The difficulty with this site on the bacterial small ribosomal subunit protein uS5 is its mixed chemistry. Hydrophobic side chains on its strands and a neighbouring helix lie among charged ones, so a binder has to cover greasy surface without leaving polar groups buried and unpaired.

Target sequence: MRRMIRKNTRIKDEFDSKLLDLARVSHTRAGGKKIRFRAVMVIGNKKGKVGVASASGLDVAAAIGKATRLAKKKAIEVPTINETIPHEVFAKFSSAKVLLKPQKKGRGLVAGGTVRVICSLAGIKNISSKVLGTTRNKLNNAMAVIKALKQLKTRN

Starting minibinder, 68 residues: QDKIEEKYLKYIEARFIELYQNPSKEAVKKFLRKAEEFKSKVTNPEYIEEFDAYEKEAKKILEKLEKQ

Backbone model:
């Protein structure tokens, strides 16, 4: 019996990630000003699982790492039918409003910005959207998308 | 004034997000050159610290790429 060859093979992570937003936040405390970074991360496996979270840290890497871990913990399953969502959904989160509509195969992601990132990482290949709110808050827009995706039901 | 210097910082933040998502040695070097250019025009010491923080993070990316 030959001894098994030990390979330095990495098991591919289940999730890909995207940094959606990065900002600085400051806290004033006794003894001086403290600067932290806040990151908004989207993670997904392109097979129906997607998550969004924000977190802060003393440097960018810390904020991203924490937000990534939290996004994985909060990940949801998104039902898809024929590479699209099963039905139209609408959601609000704060002043963010989003409408998601199923699309025929071949139409692609007819969406921009935050919606595009989340749907891509969720593995939704055909979808359209309208962002009906006026907010530029990327976290709130992302949370509205997640809220809409949570409402999806499978019916045949 | 401070509003102009804040715009320089916002520009660098957007460029860092792009760098983080698609890292390469050339992208890091381009980012660092731009950051130093804008930092030389900034007088607010708090904004100088922010440029320094982004430069430090970009250099960490470069070090990681050079180990490959």
């Amino acid at each position: 019996m030959r001894r098994m060859i030990r390979k330095n093979t990495r098991i591919k992570d289940e999730f890909d990630s995207k940094l959606l937003d990065l900002a600085r936040v400051s806290h004033t405390r006794a003894g001086g000003k403290k600067i932290r970074f806040r990151a908004v991360m989207v993670i997904g496996n392109k097979k129906g699982k997607v998550g969004v979270a924000s977190a802060s840290g003393l440097d960018v890497a810390a904020a991203i790492g924490k937000a990534t871990r939290l996004a994985k913990k909060k990940a949801i399953e998104v039902p898809t039918i024929n590479e699209t969502i099963p039905h139209e959904v609408f959601a609000k989160f704060s002043s963010a409003k989003v409408l998601l509509k199923p699309q025929k195969k071949g139409r692609g992601l007819v969406a921009g910005g935050t919606v595009r990132v989340i749907c891509s990482l969720a593995g939704i290949k055909n979808i359209s959207s309208k962002v009906l709110g006026t907010t530029r808050n990327k976290l709130n827009n992302a949370m509205a998308v997640i809220k809409a995706l949570k409402q999806l039901k499978t019916r045949n | 004034q401070d509003k102009i210097e804040e715009k320089y910082l916002k520009y660098i933040e957007a460029r860092f997000i792009e760098l983080y998502q698609n890292p390469s040695k050339e992208a890091v070097k381009k980012f660092l050159r731009k950051a130093e250019e804008f930092k030389s025009k900034v007088t607010n010491p708090e904004y100088i610290e922010e440029f320094d923080a982004y430069e430090k993070e970009a250099k960490k990316i470069l070090e990681k790429l050079e180990k490959q």

All the interfaces were computer-generated, and the effects on binding were predicted from them rather than measured. Each design was made from the best one so far, called the parent, and compared with it.

The first design made L9M in binder helix 1. The starting binder had no reliable docked position, so L9 had no contacts to assign. The expected effect on affinity was essentially none. The variant could not be placed reliably either, and this exchange of similar hydrophobic residues was not kept.

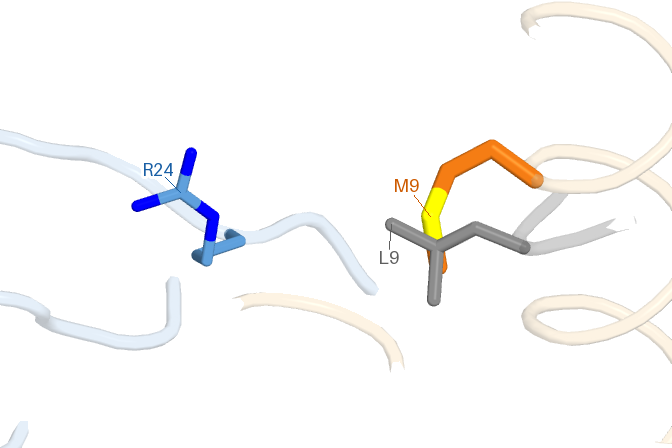
L9M is shown with target R24, with the old side chain gray, the new one orange and target residues blue. The close-ups each come from a single predicted structure, whose polar contacts are dashed; the discussion ignores those that don't recur across predictions.

Next came Q21N, shortening an amide side chain in helix 1 that likewise had no assignable contacts. As modeled, it appeared to enhance binding greatly. The binder now took a defined position, with N21 resting against target K18 and L19, making a backbone hydrogen bond to K18 and hydrogen bonding to the backbone of L19. The shorter amide probably had the right reach to fix the helix against this strand. This became the parent.

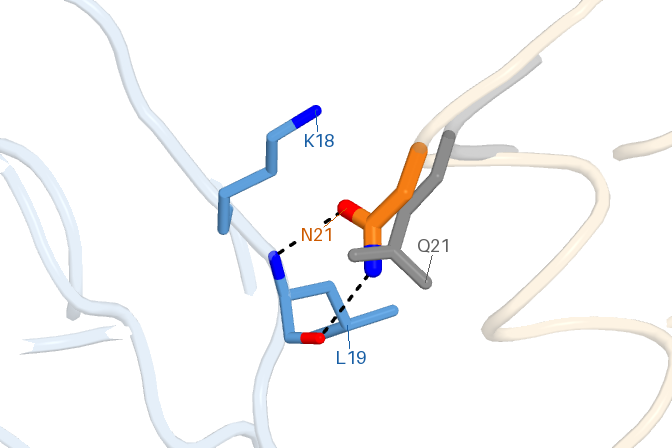
Q21N is shown with target K18 and L19.

In helix 3, E46W replaced a glutamate that formed salt bridges with target R24 and K33 and lay against the latter. With tryptophan present, the binder's hold was predicted to loosen sharply. W46 still touched K33, but the salt bridges were gone. Lost charge pairing, awkward bulk or both could have been responsible.

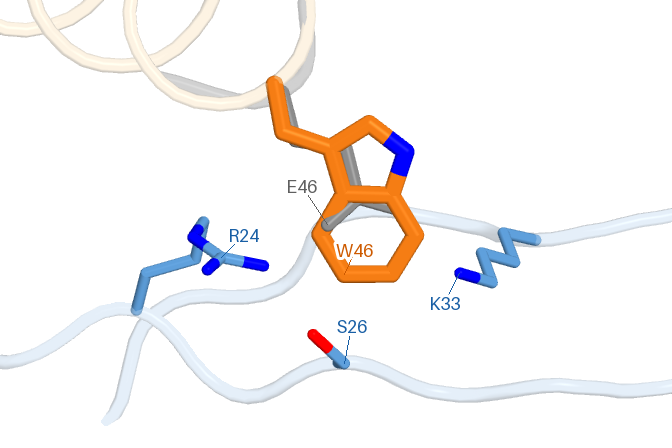
E46W is shown with target R24, S26 and K33.

N21D and E50Y were tried together. Binder N21 had its hydrogen bonds to target K18 and L19, while E50 in helix 3 touched target R24 and F37 and formed a salt bridge with R24. The computed effect on affinity was strongly detrimental. D21 lost the backbone bond to K18. Y50 lost the salt bridge, although it reached target I35 and bonded to the backbone of target V25 and R36, and binder E6 and L9 picked up contacts with R24. The gains apparently did not cover the losses, but neither substitution could be blamed separately.

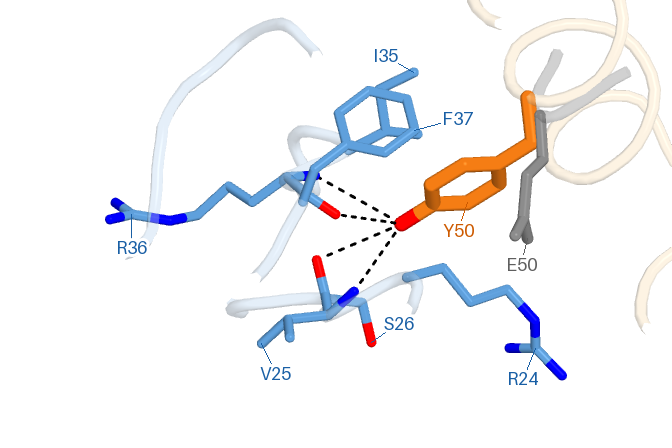
E50Y is shown with target R24, V25, I35, R36 and F37.

Another design paired I17N with Y20F in helix 1. I17 had nestled against target L19, D21 and L22, and Y20 against target L19 and I64. In the model, the pair appeared to impair binding severely, and no dependable pose remained. Putting a polar amide against the leucines was a plausible cause, though the missing tyrosine hydroxyl may also have mattered.

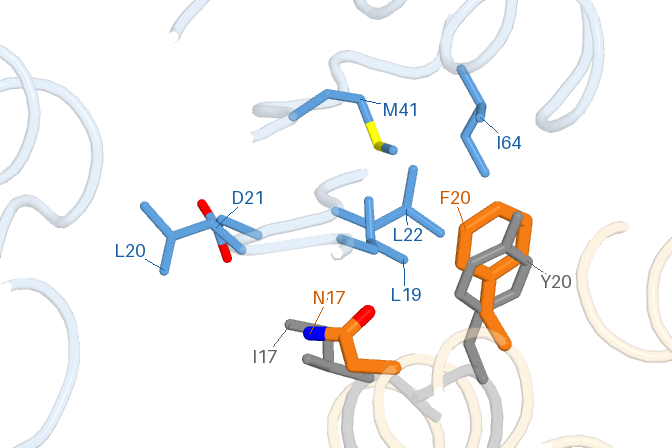
I17N and Y20F are shown with target L19, D21, L22 and I64.

I17L swapped that same isoleucine, with its contacts to target L19, D21 and L22, for its isomer. With leucine there, the hold was expected to loosen a great deal. L17 retained only L19, and binder Y54 lost contact with target F37. Since the two side chains have much the same size and hydrophobicity, the position of the branch probably determined how the helix seated.

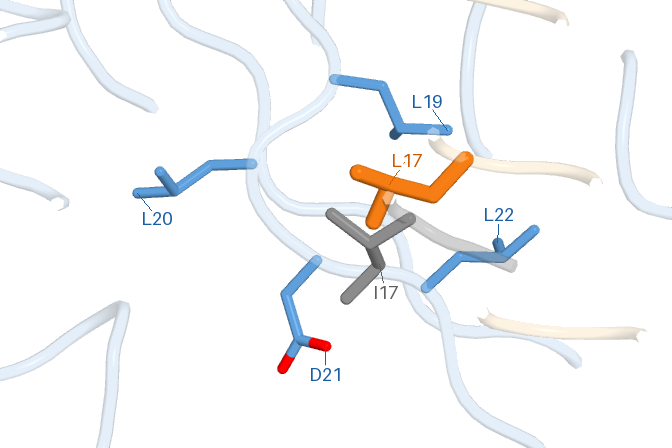
I17L is shown with target L19, L20, D21 and L22.

E46S with E50D shortened the helix 3 glutamates that paired with target R24. E46 had also paired with target K33, and E50 had touched target F37. The predicted effect on affinity was detrimental. S46 hydrogen bonded to R24 but left K33. D50 formed salt bridges with target R24 and R36 but left F37, and binder E49 came away from target I35. The shorter side chains may have kept polar partners at the expense of packing.

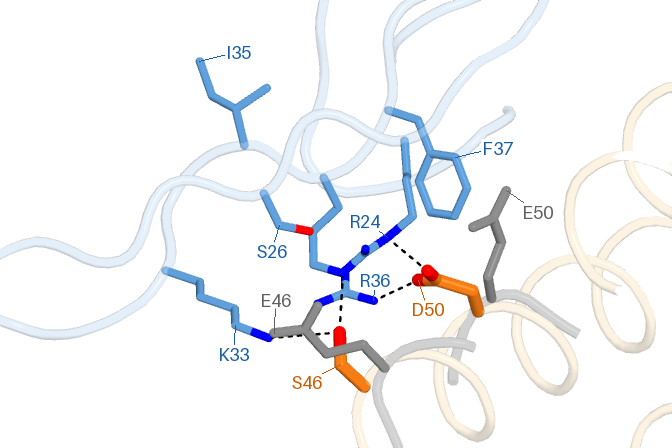
E46S and E50D are shown with target R24, K33, I35, R36 and F37.

I17E put a charge where isoleucine had met target L19, D21 and L22. Modeled binding appeared to suffer badly. E17 gained a salt bridge with target K138 and a hydrogen bond to the L22 backbone, but it no longer packed against L22 and sat close to the negative D21. Repulsion and poorer hydrophobic contact likely outweighed the new bonds.

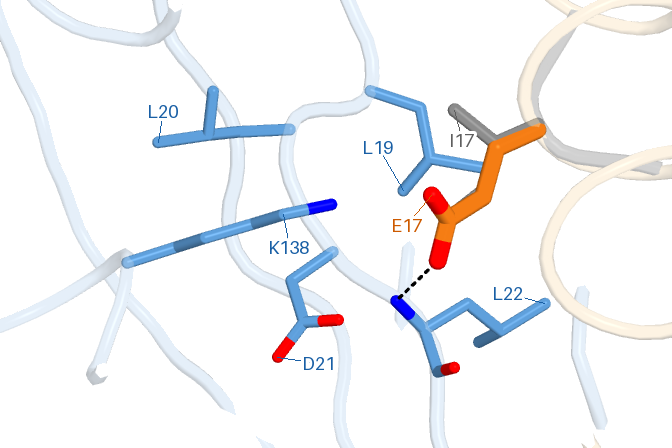
I17E is shown with target L19, D21, L22 and K138.

I17Y and A53W enlarged both the isoleucine lying on target L19, D21 and L22 and a helix 3 alanine touching target F37. With both rings present, the predicted hold became far looser. The binder could no longer be placed with confidence, so crowding was a reasonable guess with no contacts to confirm it.

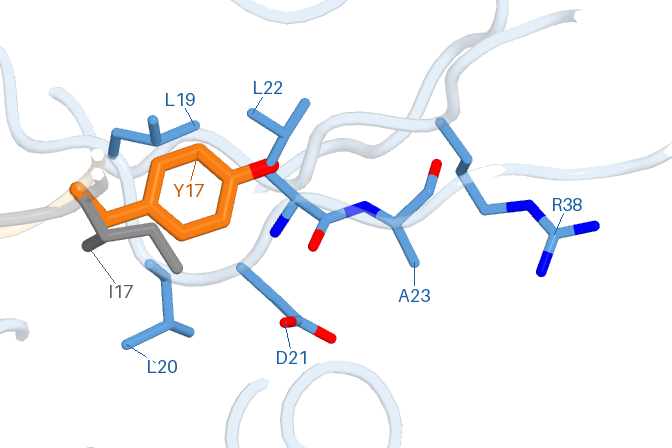
I17Y, laid onto the earlier design's pose, is shown with target L19, D21, L22 and R38.

Still on the Q21N parent, E13R in helix 1 was combined with Y47N in helix 3. E13 had only grazed target L22, A23 and R24, while Y47 leaned on R24. The computed effect on affinity was beneficial. N47 hydrogen bonded to R24, and binder E46 traded its R24 salt bridge for a backbone hydrogen bond while gaining contact with target I35. R13 brought a positive charge near R24, which would not explain an improvement. The rearrangement around R24 may have helped, but neither substitution was tested alone. Both were carried into the new parent.

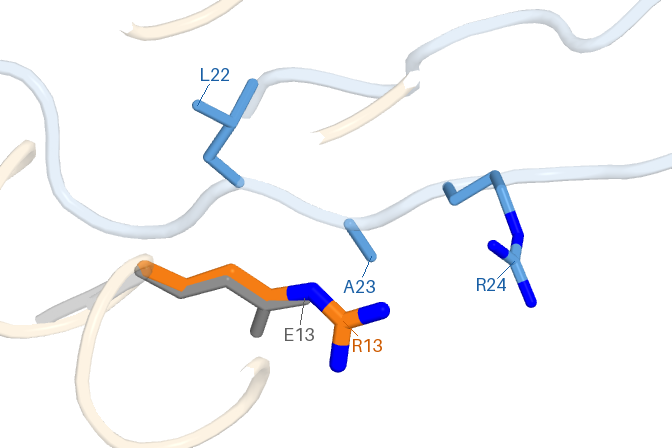
E13R is shown with target L22, A23 and R24.

E46L then removed a glutamate that touched target K33 and I35, with a salt bridge to K33 and a backbone hydrogen bond to target R24. As modeled, it appeared to leave binding about the same. L46 lost K33 but kept the backbone bond and I35. The charge therefore seemed dispensable in this parent, hinting that bulk had contributed to the earlier tryptophan result. The parent retained E46.

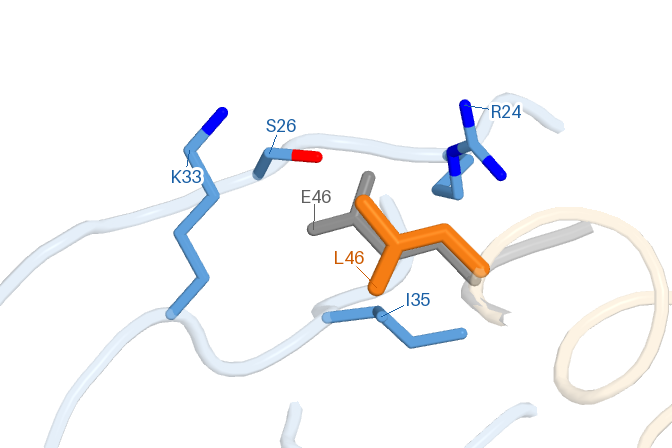
E46L is shown with target R24, K33 and I35.

E50T and A53G trimmed helix 3, where E50 lay against target R24 in a salt bridge and A53 touched target F37. With this pair, the hold was predicted to loosen. T50 still touched R24, with a hydrogen bond replacing the salt bridge, and G53 only brushed target F37 and V60. Binder I17 lost target L22 and binder Y54 lost F37 and V60, although binder K56 gained a salt bridge with target D59. Poorer packing was a likely cause, and glycine may also have destabilized the helix.

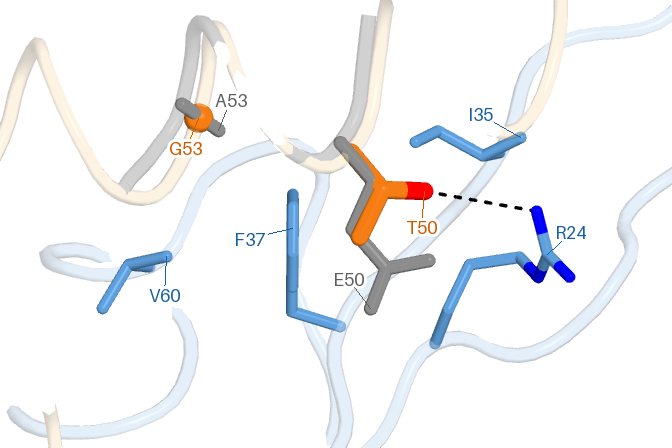
E50T and A53G are shown with target R24, I35, F37 and V60.

I17Y was then made alone, again at the contact with target L19, D21 and L22. The expected effect on affinity was strongly detrimental. Yet Y17 kept those neighbours and added hydrogen bonds to D21 and the L22 backbone. The contacts did not explain the result, though the larger ring may have fitted with strain.

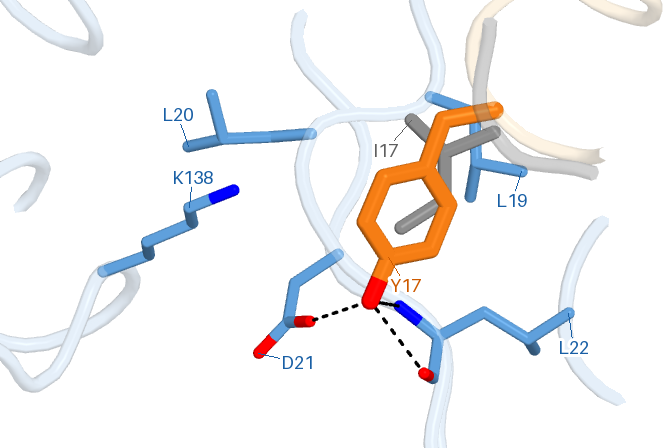
I17Y is shown with target L19, D21, L22 and K138.

I17L was combined with E50D, altering both the packing on target L19, D21 and L22 and the salt bridge to target R24. In the model, the combination appeared to impair binding greatly. L17 lost L22, while D50 kept R24 and added a salt bridge with target R36. Binder E46 went back to a salt bridge with R24, losing its backbone bond and target I35, and binder E57 came near the like-charged target D59. Leucine's earlier result made it the main suspect, without clearing E50D.

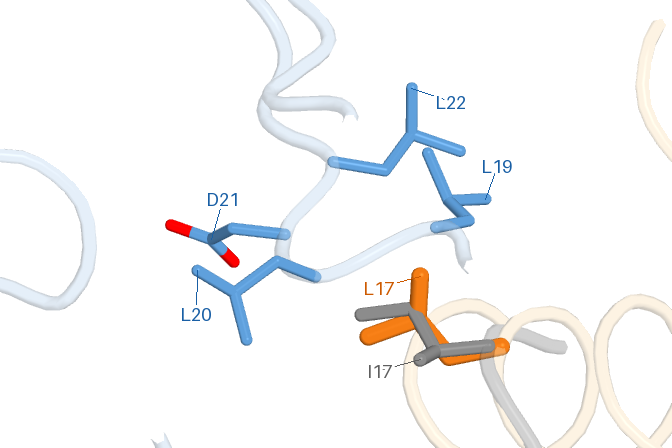
I17L is shown beside target L19, L20, D21 and L22.

E49F and E57Y put aromatics on helix 3, where E49 had touched target I35 and E57 target V60 and A61. With both present, the predicted hold stayed about the same. The rings kept those contacts, F49 also reached target F37, and binder E46 regained its salt bridge with target R24. The glutamates may already have supplied most of the useful packing, and the parent was kept.

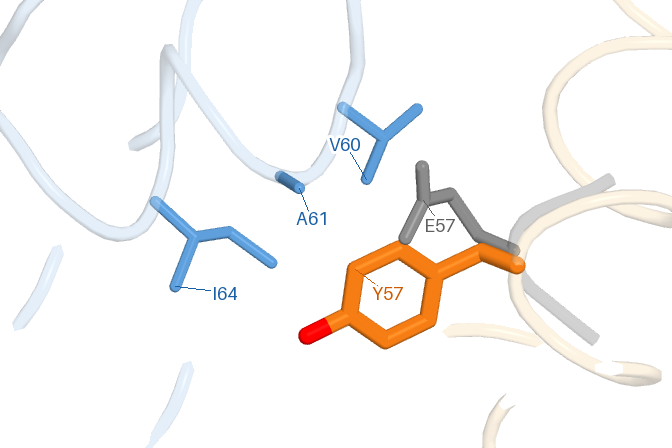
E57Y is shown with target V60, A61 and I64.

E49Q neutralized the glutamate lying against target I35. No appreciable effect on affinity was expected. Q49 made the same contact, suggesting that charge mattered little there, and the substitution was not adopted.

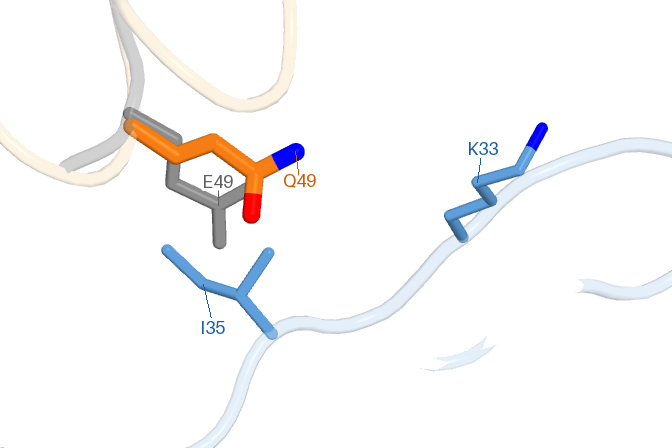
E49Q is shown with target K33 and I35.

The best design overall carried E13R, Q21N and Y47N. It had a confidently modeled interface and was predicted to bind far better than the starting binder.

Final sequence: QDKIEEKYLKYIRARFIELYNNPSKEAVKKFLRKAEEFKSKVTNPENIEEFDAYEKEAKKILEKLEKQ

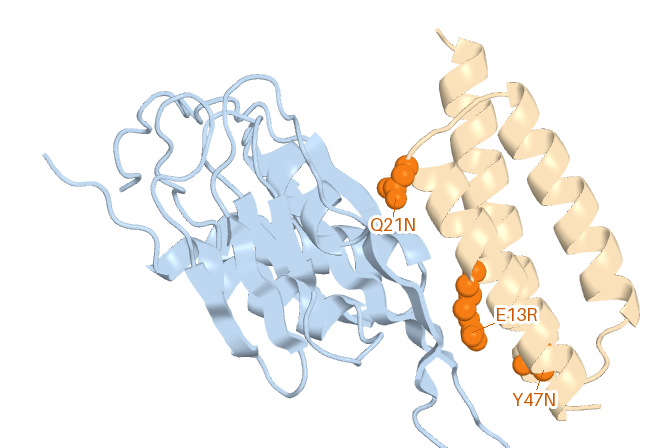
The final complex is shown with the target pale blue, the binder pale orange and the side chains that differ from the start as orange spheres.

For this target, the predictions favored a close fit between binder helix 1 and the target strand from K18 to L22. That meant asparagine at binder position 21 for hydrogen bonding to the strand and isoleucine at 17 for shape, with F16 and Y20 covering nearby hydrophobic surface. Every design that replaced I17 was predicted to be far worse, even with leucine.

On helix 3, they favored polar partners for target R24, namely binder E50 and N47 (the latter tested only with R13), along with A53 and Y54 against target F37. Binder positions 49 and 57 tolerated the changes tried, and 46 accepted leucine. The predictions argued against tryptophan at 46, a negative charge beside target D21, and the combinations that replaced E50 or A53. Extra hydrogen bonds and salt bridges did not rescue designs that disturbed the central packing.